# Shaping a minibinder against a Duganella nucleotidyltransferase

The binder covers a hydrophobic patch among the target's helices, the exposed edge of a β-strand, and a loop that leads to a pair of acidic side chains. The target is a nucleotidyltransferase from an unclassified Duganella, possibly one domain of it.

Target sequence: MATLALCRKQLPVDAYIGAGAIRNCIWNHVHGYPRGQAGDVDVVYFDAAMAPGADAEFTRRLQAAQPATQWEVTNQAHVHLWYRDYFGQEVAPLATLAQAVASWPDTATAVAVRLRDDGQFDVVAPFGLDDLFELQLRWNPGRISRADFLARIQAKQWLAHWPRLRVLAN

Starting binder, 72 residues: MASDLSFMSPEQRAWYLDLMRRLRNDPAVRRRQRARLREFLRLVRERFAGGGGASAEEDAARTRLIFAADDR

Predicted complex (target, then binder):
């Protein structure tokens, strides 16, 4: 089943697919690589009032409906509640999904898309789409240090897989 | 559109405001962004929405593109 349609069907929130799945799709296309198989799909939504266990429940729903895909559902309104434990830095609560996507580690990853009930799209791209298509892997300094950004790129081996990327860390 | 950018660092704000200035003031930048949106939506529909339905041109004409400071 198409992943955006599945999210719309299974979840009671305005769910977007974002980050890695979208970015990798575009990077593969620009490199002329074939499409990948089912893999990690980050699903994001923004609901400040949502109960704490909802992300795990929504992840379970998607996993049951399409087991071949590795789903992770994250409420972006609650990032500030766990961010310090993972990254050692306090962050203020975000007010919108667009602000949340704008906080992601690089400008090429900072995109998300939703399929509406009427079949049209909503696209959150706080920094536009040019860095993504032009293979500019630009550090976003808001919530990740330069050193952690560079370590992330190395650990994920992005330059080995997508050799045309240009890393912009300053 | 960008009234509350306090969640951004000063460096991120400066880069973002420069991006918005270029989009506002340069027709070539706007044309490239529109072409990027059209191609983006074609790939997204094909890969994540099951294909079929509206053309990339129709999708781009009807798609709400949401920037960092845009409120819903």
């Amino acid at each position: 089943m198409a992943t955006l349609a599945l999210c719309r069907k299974q979840l009671p929130v305005d769910a977007y697919i974002g980050a890695g799945a979208i970015r990798n799709c575009i990077w593969n296309h620009v490199h002329g690589y074939p499409r990948g198989q089912a893999g990690d799909v980050d699903v994001v939504y923004f609901d400040a009032a949502m109960a704490p266990g909802a992300d795990a429940e929504f992840t379970r729903r998607l996993q049951a409906a399409q087991p071949a895909t590795q789903w992770e559902v994250t409420n972006q309104a609650h990032v500030h509640l766990w961010y310090r434990d993972y990254f050692g830095q306090e962050v203020a609560p975000l007010a919108t999904l667009a602000q949340a996507v704008a906080s992601w580690p690089d400008t090429a990853t900072a995109v998300a898309v939703r399929l509406r009930d009427d079949g049209q799209f909503d696209v959150v791209a706080p920094f536009g789409l040019d860095d993504l298509f032009e293979l500019q892997l630009r550090w976003n300094p808001g919530r990740i240090s330069r050193a952690d950004f560079l370590a992330r790129i190395q650990a994920k081996q992005w330059l080995a897989h997508w050799p045309r990327l240009r890393v912009l860390a300053n | 559109m960008a009234s509350d950018l306090s969640f951004m660092s000063p460096e991120q704000r400066a880069w973002y405001l420069d991006l918005m200035r270029r989009l506002r003031n340069d027709p070539a930048v706007r044309r490239r962004q529109r072409a990027r949106l059209r191609e983006f939506l074609r790939l997204v529909r094909e890969r994540f929405a099951g294909g079929g339905g509206a053309s990339a041109e129709e999708d781009a004409a009807r798609t709400r593109l949401i920037f960092a400071a845009d409120d819903r």

Every structure and every effect on binding here is a computational prediction, not a measurement. Each trial changes binder residues in the working design, the best so far, and is compared with it.

## The outer loops and helix 2

Problem 1. Which way does predicted affinity move with aspartate 4 to alanine and arginine 42 to lysine?

Solution. It stays about level, so neither change is kept. Loop position 4 only grazes target Gln99 either way, and position 42 in helix 2 gives up a faint touch on target His29. Both appear peripheral.

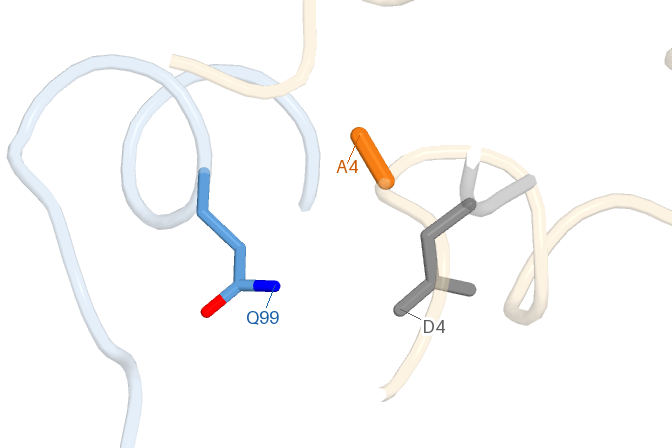
Aspartate 4 to alanine near target Gln99, with the old binder overlaid on the new pose, the old side chain gray, the new one orange and target residues blue. Each close-up shows one of several predicted models, with close polar atoms joined by dashes; only those that persist from model to model count as bonds in the text.

Problem 2. Should phenylalanine 7 to tryptophan be avoided?

Solution. No, it boosts predicted binding, and Trp7 joins the working design. Both rings rest on target Gln99 and Ala102 from the binder's first loop. The larger indole probably covers that surface more fully.

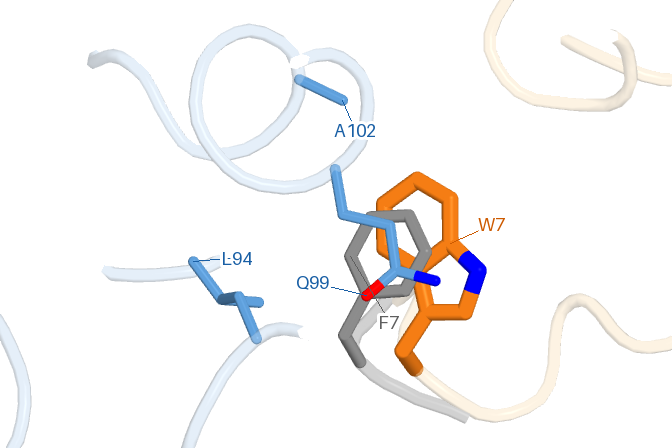
Phenylalanine 7 to tryptophan, with target Leu94, Gln99 and Ala102.

Problem 3. Assume threonine 63 becomes serine. Is binding predicted to drop?

Solution. No, it should stay level, and Thr63 remains. Just before the binder's strand, threonine lies against target Phe121 and Val123. Serine, a methyl group smaller, loses Val123 but hydrogen bonds to the Phe121 backbone, perhaps an even trade.

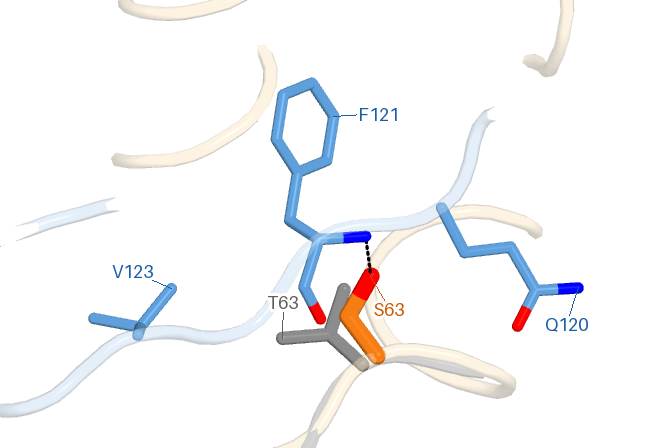
Threonine 63 to serine, with target Gln120, Phe121 and Val123.

Problem 4. Do arginine 32 to tryptophan and glutamate 58 to proline together affect binding?

Solution. They seem to: predicted binding weakens, and both are discarded. In helix 2, a salt bridge to target Glu134 gives way to a hydrogen bond with target Asp130. Pro58 newly touches target Phe121 but may strain helix 3. Either change could be responsible.

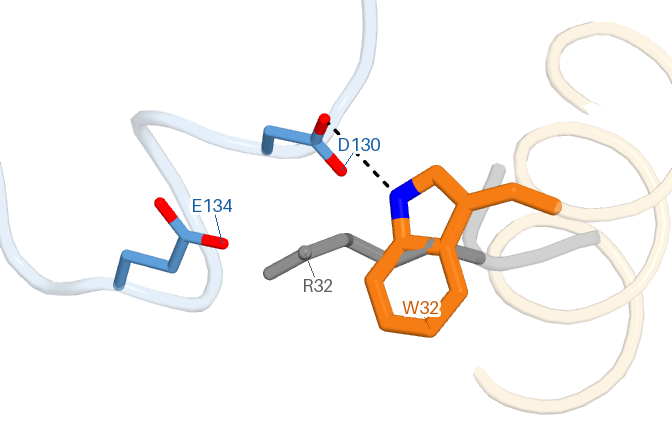
Arginine 32 to tryptophan, with target Asp130 and Glu134.

## Around the target's Phe127 loop and N-terminus

Problem 5. Where does predicted affinity go with tyrosine 16 to histidine?

Solution. Downward, so Tyr16 stays. From helix 1, tyrosine leans on target Phe127, whereas histidine hydrogen bonds to the backbone of target Pro126. That bond apparently cannot replace the aromatic packing.

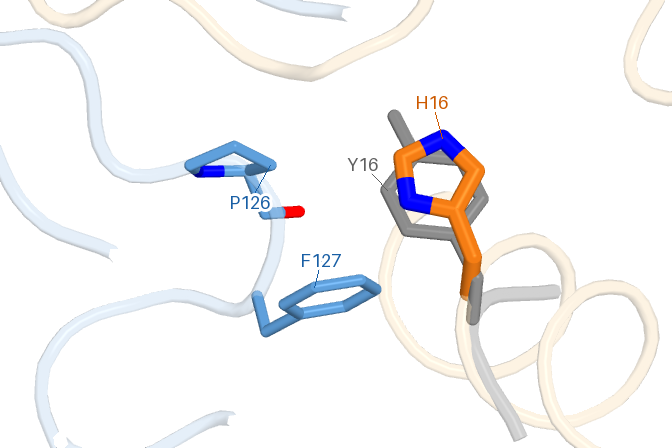
Tyrosine 16 to histidine, with target Pro126 and Phe127.

Problem 6. Is phenylalanine 67 to asparagine a change to avoid?

Solution. Yes, predicted binding drops, and Phe67 stays. Just past the binder's strand, its ring lies over target Gly128, where the lack of a side chain allows a close approach. Small, polar asparagine only brushes target Ala98 and Pro126, probably leaving that spot uncovered.

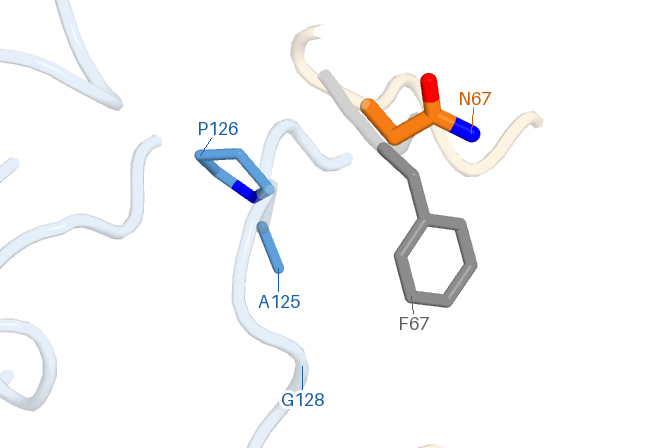
Phenylalanine 67 to asparagine, with target Ala125, Pro126 and Gly128.

Problem 7. Suppose tyrosine 16 becomes arginine and phenylalanine 48 becomes glutamate. Is binding expected to fall?

Solution. Yes, it is predicted to fall, and neither is kept. Arg16 still lies against target Phe127. At the end of helix 2, Phe48 nestles among target Leu4, Ala21, Ile22 and Cys25. Glutamate hydrogen bonds to target Thr3 and Leu4 but abandons the other three. Vacating this hydrophobic pocket is a plausible cost, though Arg16 may contribute.

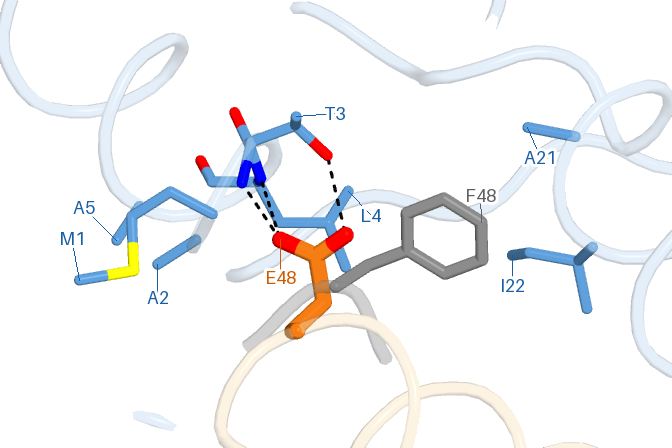
Phenylalanine 48 to glutamate, with target Thr3, Leu4, Ala21, Ile22 and their neighbors.

## The target's strand and its surroundings

Problem 8. Do glutamate 39 to glutamine and leucine 65 to isoleucine alter binding?

Solution. Not appreciably in the prediction, so the working design stands. In helix 2, Gln39 preserves the hydrogen bond to target His29 and the contact with target Phe133, suggesting that the charge is dispensable. In the binder's strand, Ile65 shifts from target Val123 to Ala125 and Leu129, while binder Arg64 loses a backbone bond to Val123.

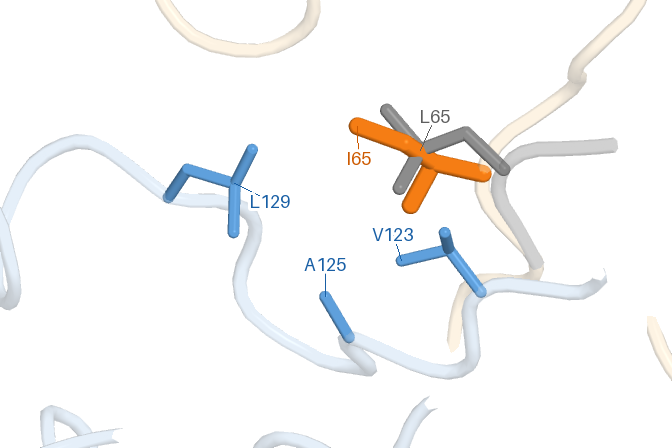
Leucine 65 to isoleucine, with target Val123, Ala125 and Leu129.

Problem 9. In which direction does leucine 41 to phenylalanine move predicted affinity?

Solution. Downward, and Leu41 stays. This helix 2 residue sits against target Phe121, and phenylalanine reaches target Val123 as well. The added contact does not explain the decline, although binder Phe67 slips off target Gly128, so the bulk may disturb the fit nearby.

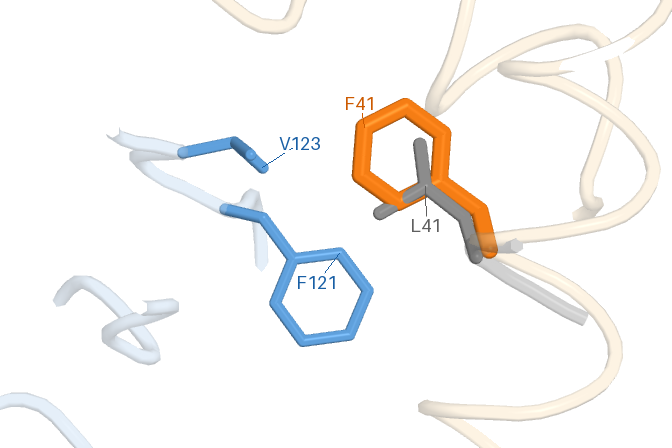
Leucine 41 to phenylalanine, with target Phe121 and Val123.

## The Phe127 loop and the acidic helix

Problem 10. Should serine 9 to glycine with tyrosine 16 to histidine be avoided?

Solution. Yes, modelled binding drops, and both are set aside. Loop residue Ser9 has only a glancing contact with target Pro141 to lose. His16 again trades packing on target Phe127 for a bond to the Pro126 backbone. Since histidine is unfavorable alone, it is the likelier cause.

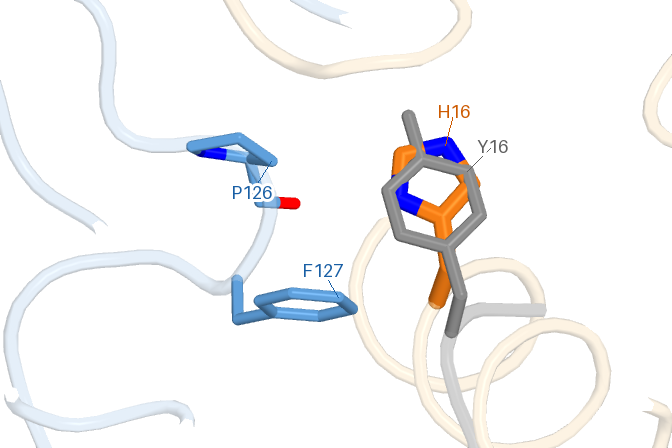
Tyrosine 16 to histidine, with target Pro126 and Phe127.

Problem 11. Assume glutamine 33 becomes isoleucine. Is binding predicted to drop?

Solution. Yes, a drop is predicted, so Gln33 stays. From helix 2, its amide hydrogen bonds to the backbone of target Leu129. Isoleucine cannot make that bond and merely skims target Asp130, seemingly offering nothing in return.

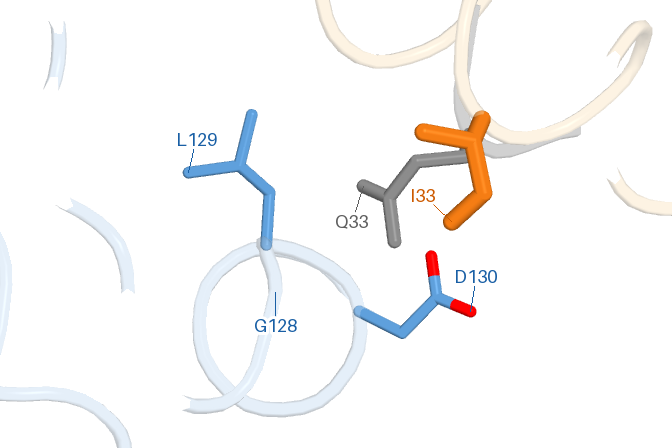
Glutamine 33 to isoleucine, with target Gly128, Leu129 and Asp130.

Problem 12. Do glutamine 33 to phenylalanine and arginine 42 to isoleucine affect binding?

Solution. They seem to: predicted binding improves, and both enter the working design. Phe33 also gives up the hydrogen bond to target Leu129, so that bond is not essential. The ring only lightly touches target Gly128 and Leu129, and Ile42 has no lasting contact. These contacts do not explain the gain, and neither change can take the credit alone.

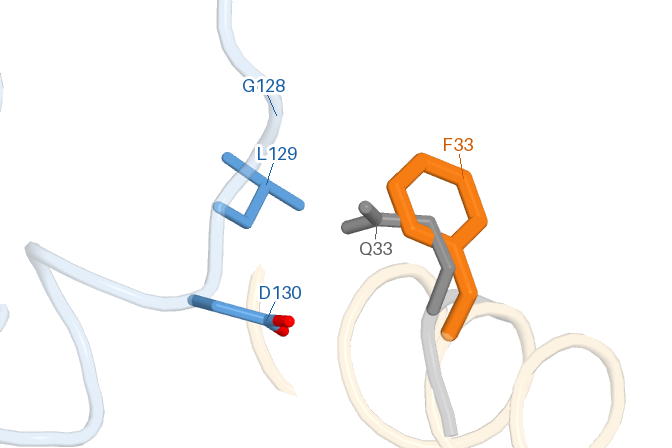
Glutamine 33 to phenylalanine, with target Gly128, Leu129 and Asp130.

## Charged sites and their neighbors

Problem 13. Which way does predicted affinity move with arginine 36 to tyrosine and arginine 64 to aspartate?

Solution. Downward, and both arginines stay. In helix 2, Tyr36 keeps the packing on target Asp130, Phe133 and Glu134, but replaces salt bridges to both acids with a hydrogen bond to Glu134. In the strand, Asp64 keeps its backbone pairing but turns a salt bridge with target Asp122 into a meeting of like charges. Either could hurt.

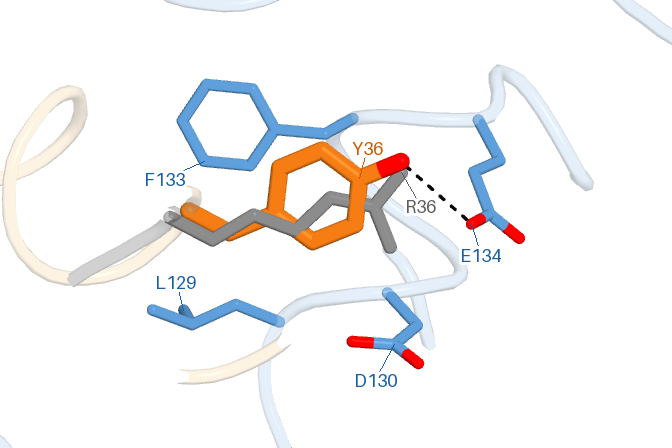
Arginine 36 to tyrosine, with target Leu129, Asp130, Phe133 and Glu134.

Problem 14. Should arginine 36 to tyrosine with arginine 47 to valine be avoided?

Solution. Not necessarily; the pair is predicted to be neutral, and the working design stands. Tyr36 makes the same trade as before. Late in helix 2, Val47 still touches target Cys25 and Arg35, without putting a positive charge beside Arg35. Either tyrosine costs little or this relief offsets it.

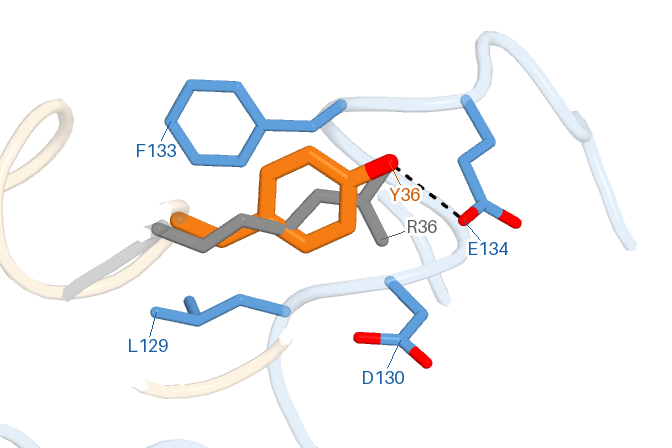
Arginine 36 to tyrosine, with target Leu129, Asp130, Phe133 and Glu134.

Problem 15. Suppose threonine 63 becomes serine and arginine 64 becomes aspartate. Is binding expected to fall?

Solution. Yes, the predicted fall is large, and neither is kept. Ser63 again swaps contact with target Val123 for a bond to the Phe121 backbone. Asp64 gains a salt bridge to target Arg116 but sits beside the negative Asp122. Serine alone is neutral in an earlier working design, so Asp64 is the main suspect, though the two may compound each other.

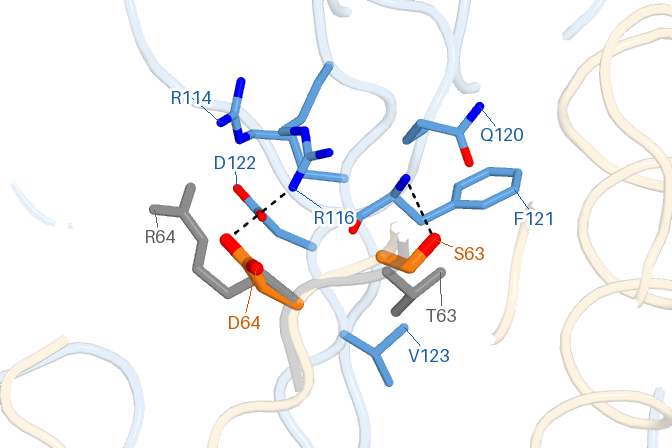
Arginine 64 to aspartate and threonine 63 to serine, with target Arg114, Arg116, Phe121, Asp122 and Val123.

Problem 16. Does leucine 37 to phenylalanine affect binding?

Solution. It does not appear to in the prediction, so Leu37 remains. The ring keeps this helix 2 position against target Leu129 and extends to target Val123. There seems to be room for the bulk, but no reward.

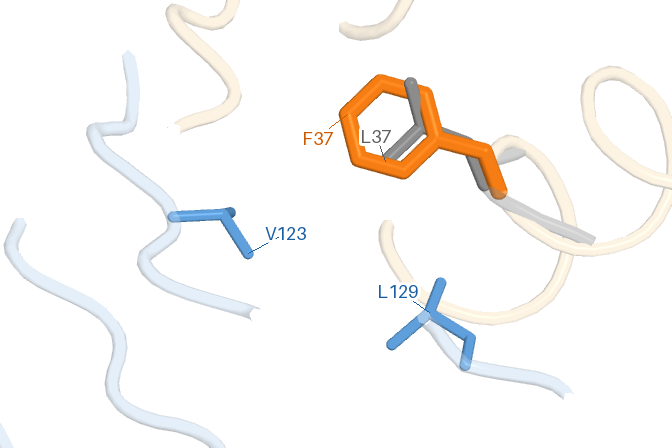
Leucine 37 to phenylalanine, with target Val123 and Leu129.

## The whole interface

The best design carries phenylalanine 7 to tryptophan, glutamine 33 to phenylalanine and arginine 42 to isoleucine. It is predicted to bind far better than the start, with a confidently modelled interface.

Final binder: MASDLSWMSPEQRAWYLDLMRRLRNDPAVRRRFRARLREFLILVRERFAGGGGASAEEDAARTRLIFAADDR

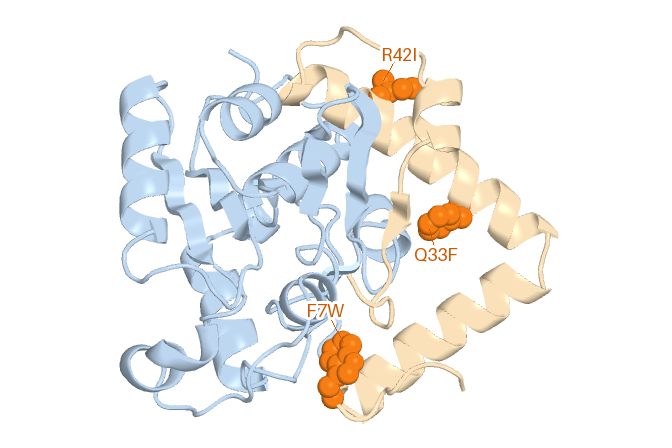
The final complex, with the target pale blue, the binder pale orange and side chains that differ from the start as orange spheres.

The predictions favor a hydrophobic face on helix 2. Binder Phe40, never varied, sits among target Ile22, Ile26, Val123 and Phe133, while Phe48 fills the neighboring pocket and Leu41 meets target Phe121. Elsewhere they favor aromatic rings: Trp7 on target Gln99 and Ala102, Tyr16 on target Phe127, and Phe67 beside the same target loop. Phe33 and Ile42 are supported only as a pair.

The binder's strand pairs with the target's backbone from Phe121 to Ala125, and the predictions favor keeping Arg64 opposite target Asp122. Binder Arg32 and Arg36 suit the acidic Asp130 and Glu134, although Tyr36 is tolerated alongside Val47.

They disfavor histidine at binder position 16, asparagine at 67, isoleucine at 33 and phenylalanine at 41. They also disfavor the combinations containing Trp32 with Pro58, Glu48 with Arg16, or Asp64, most strongly Asp64 with Ser63.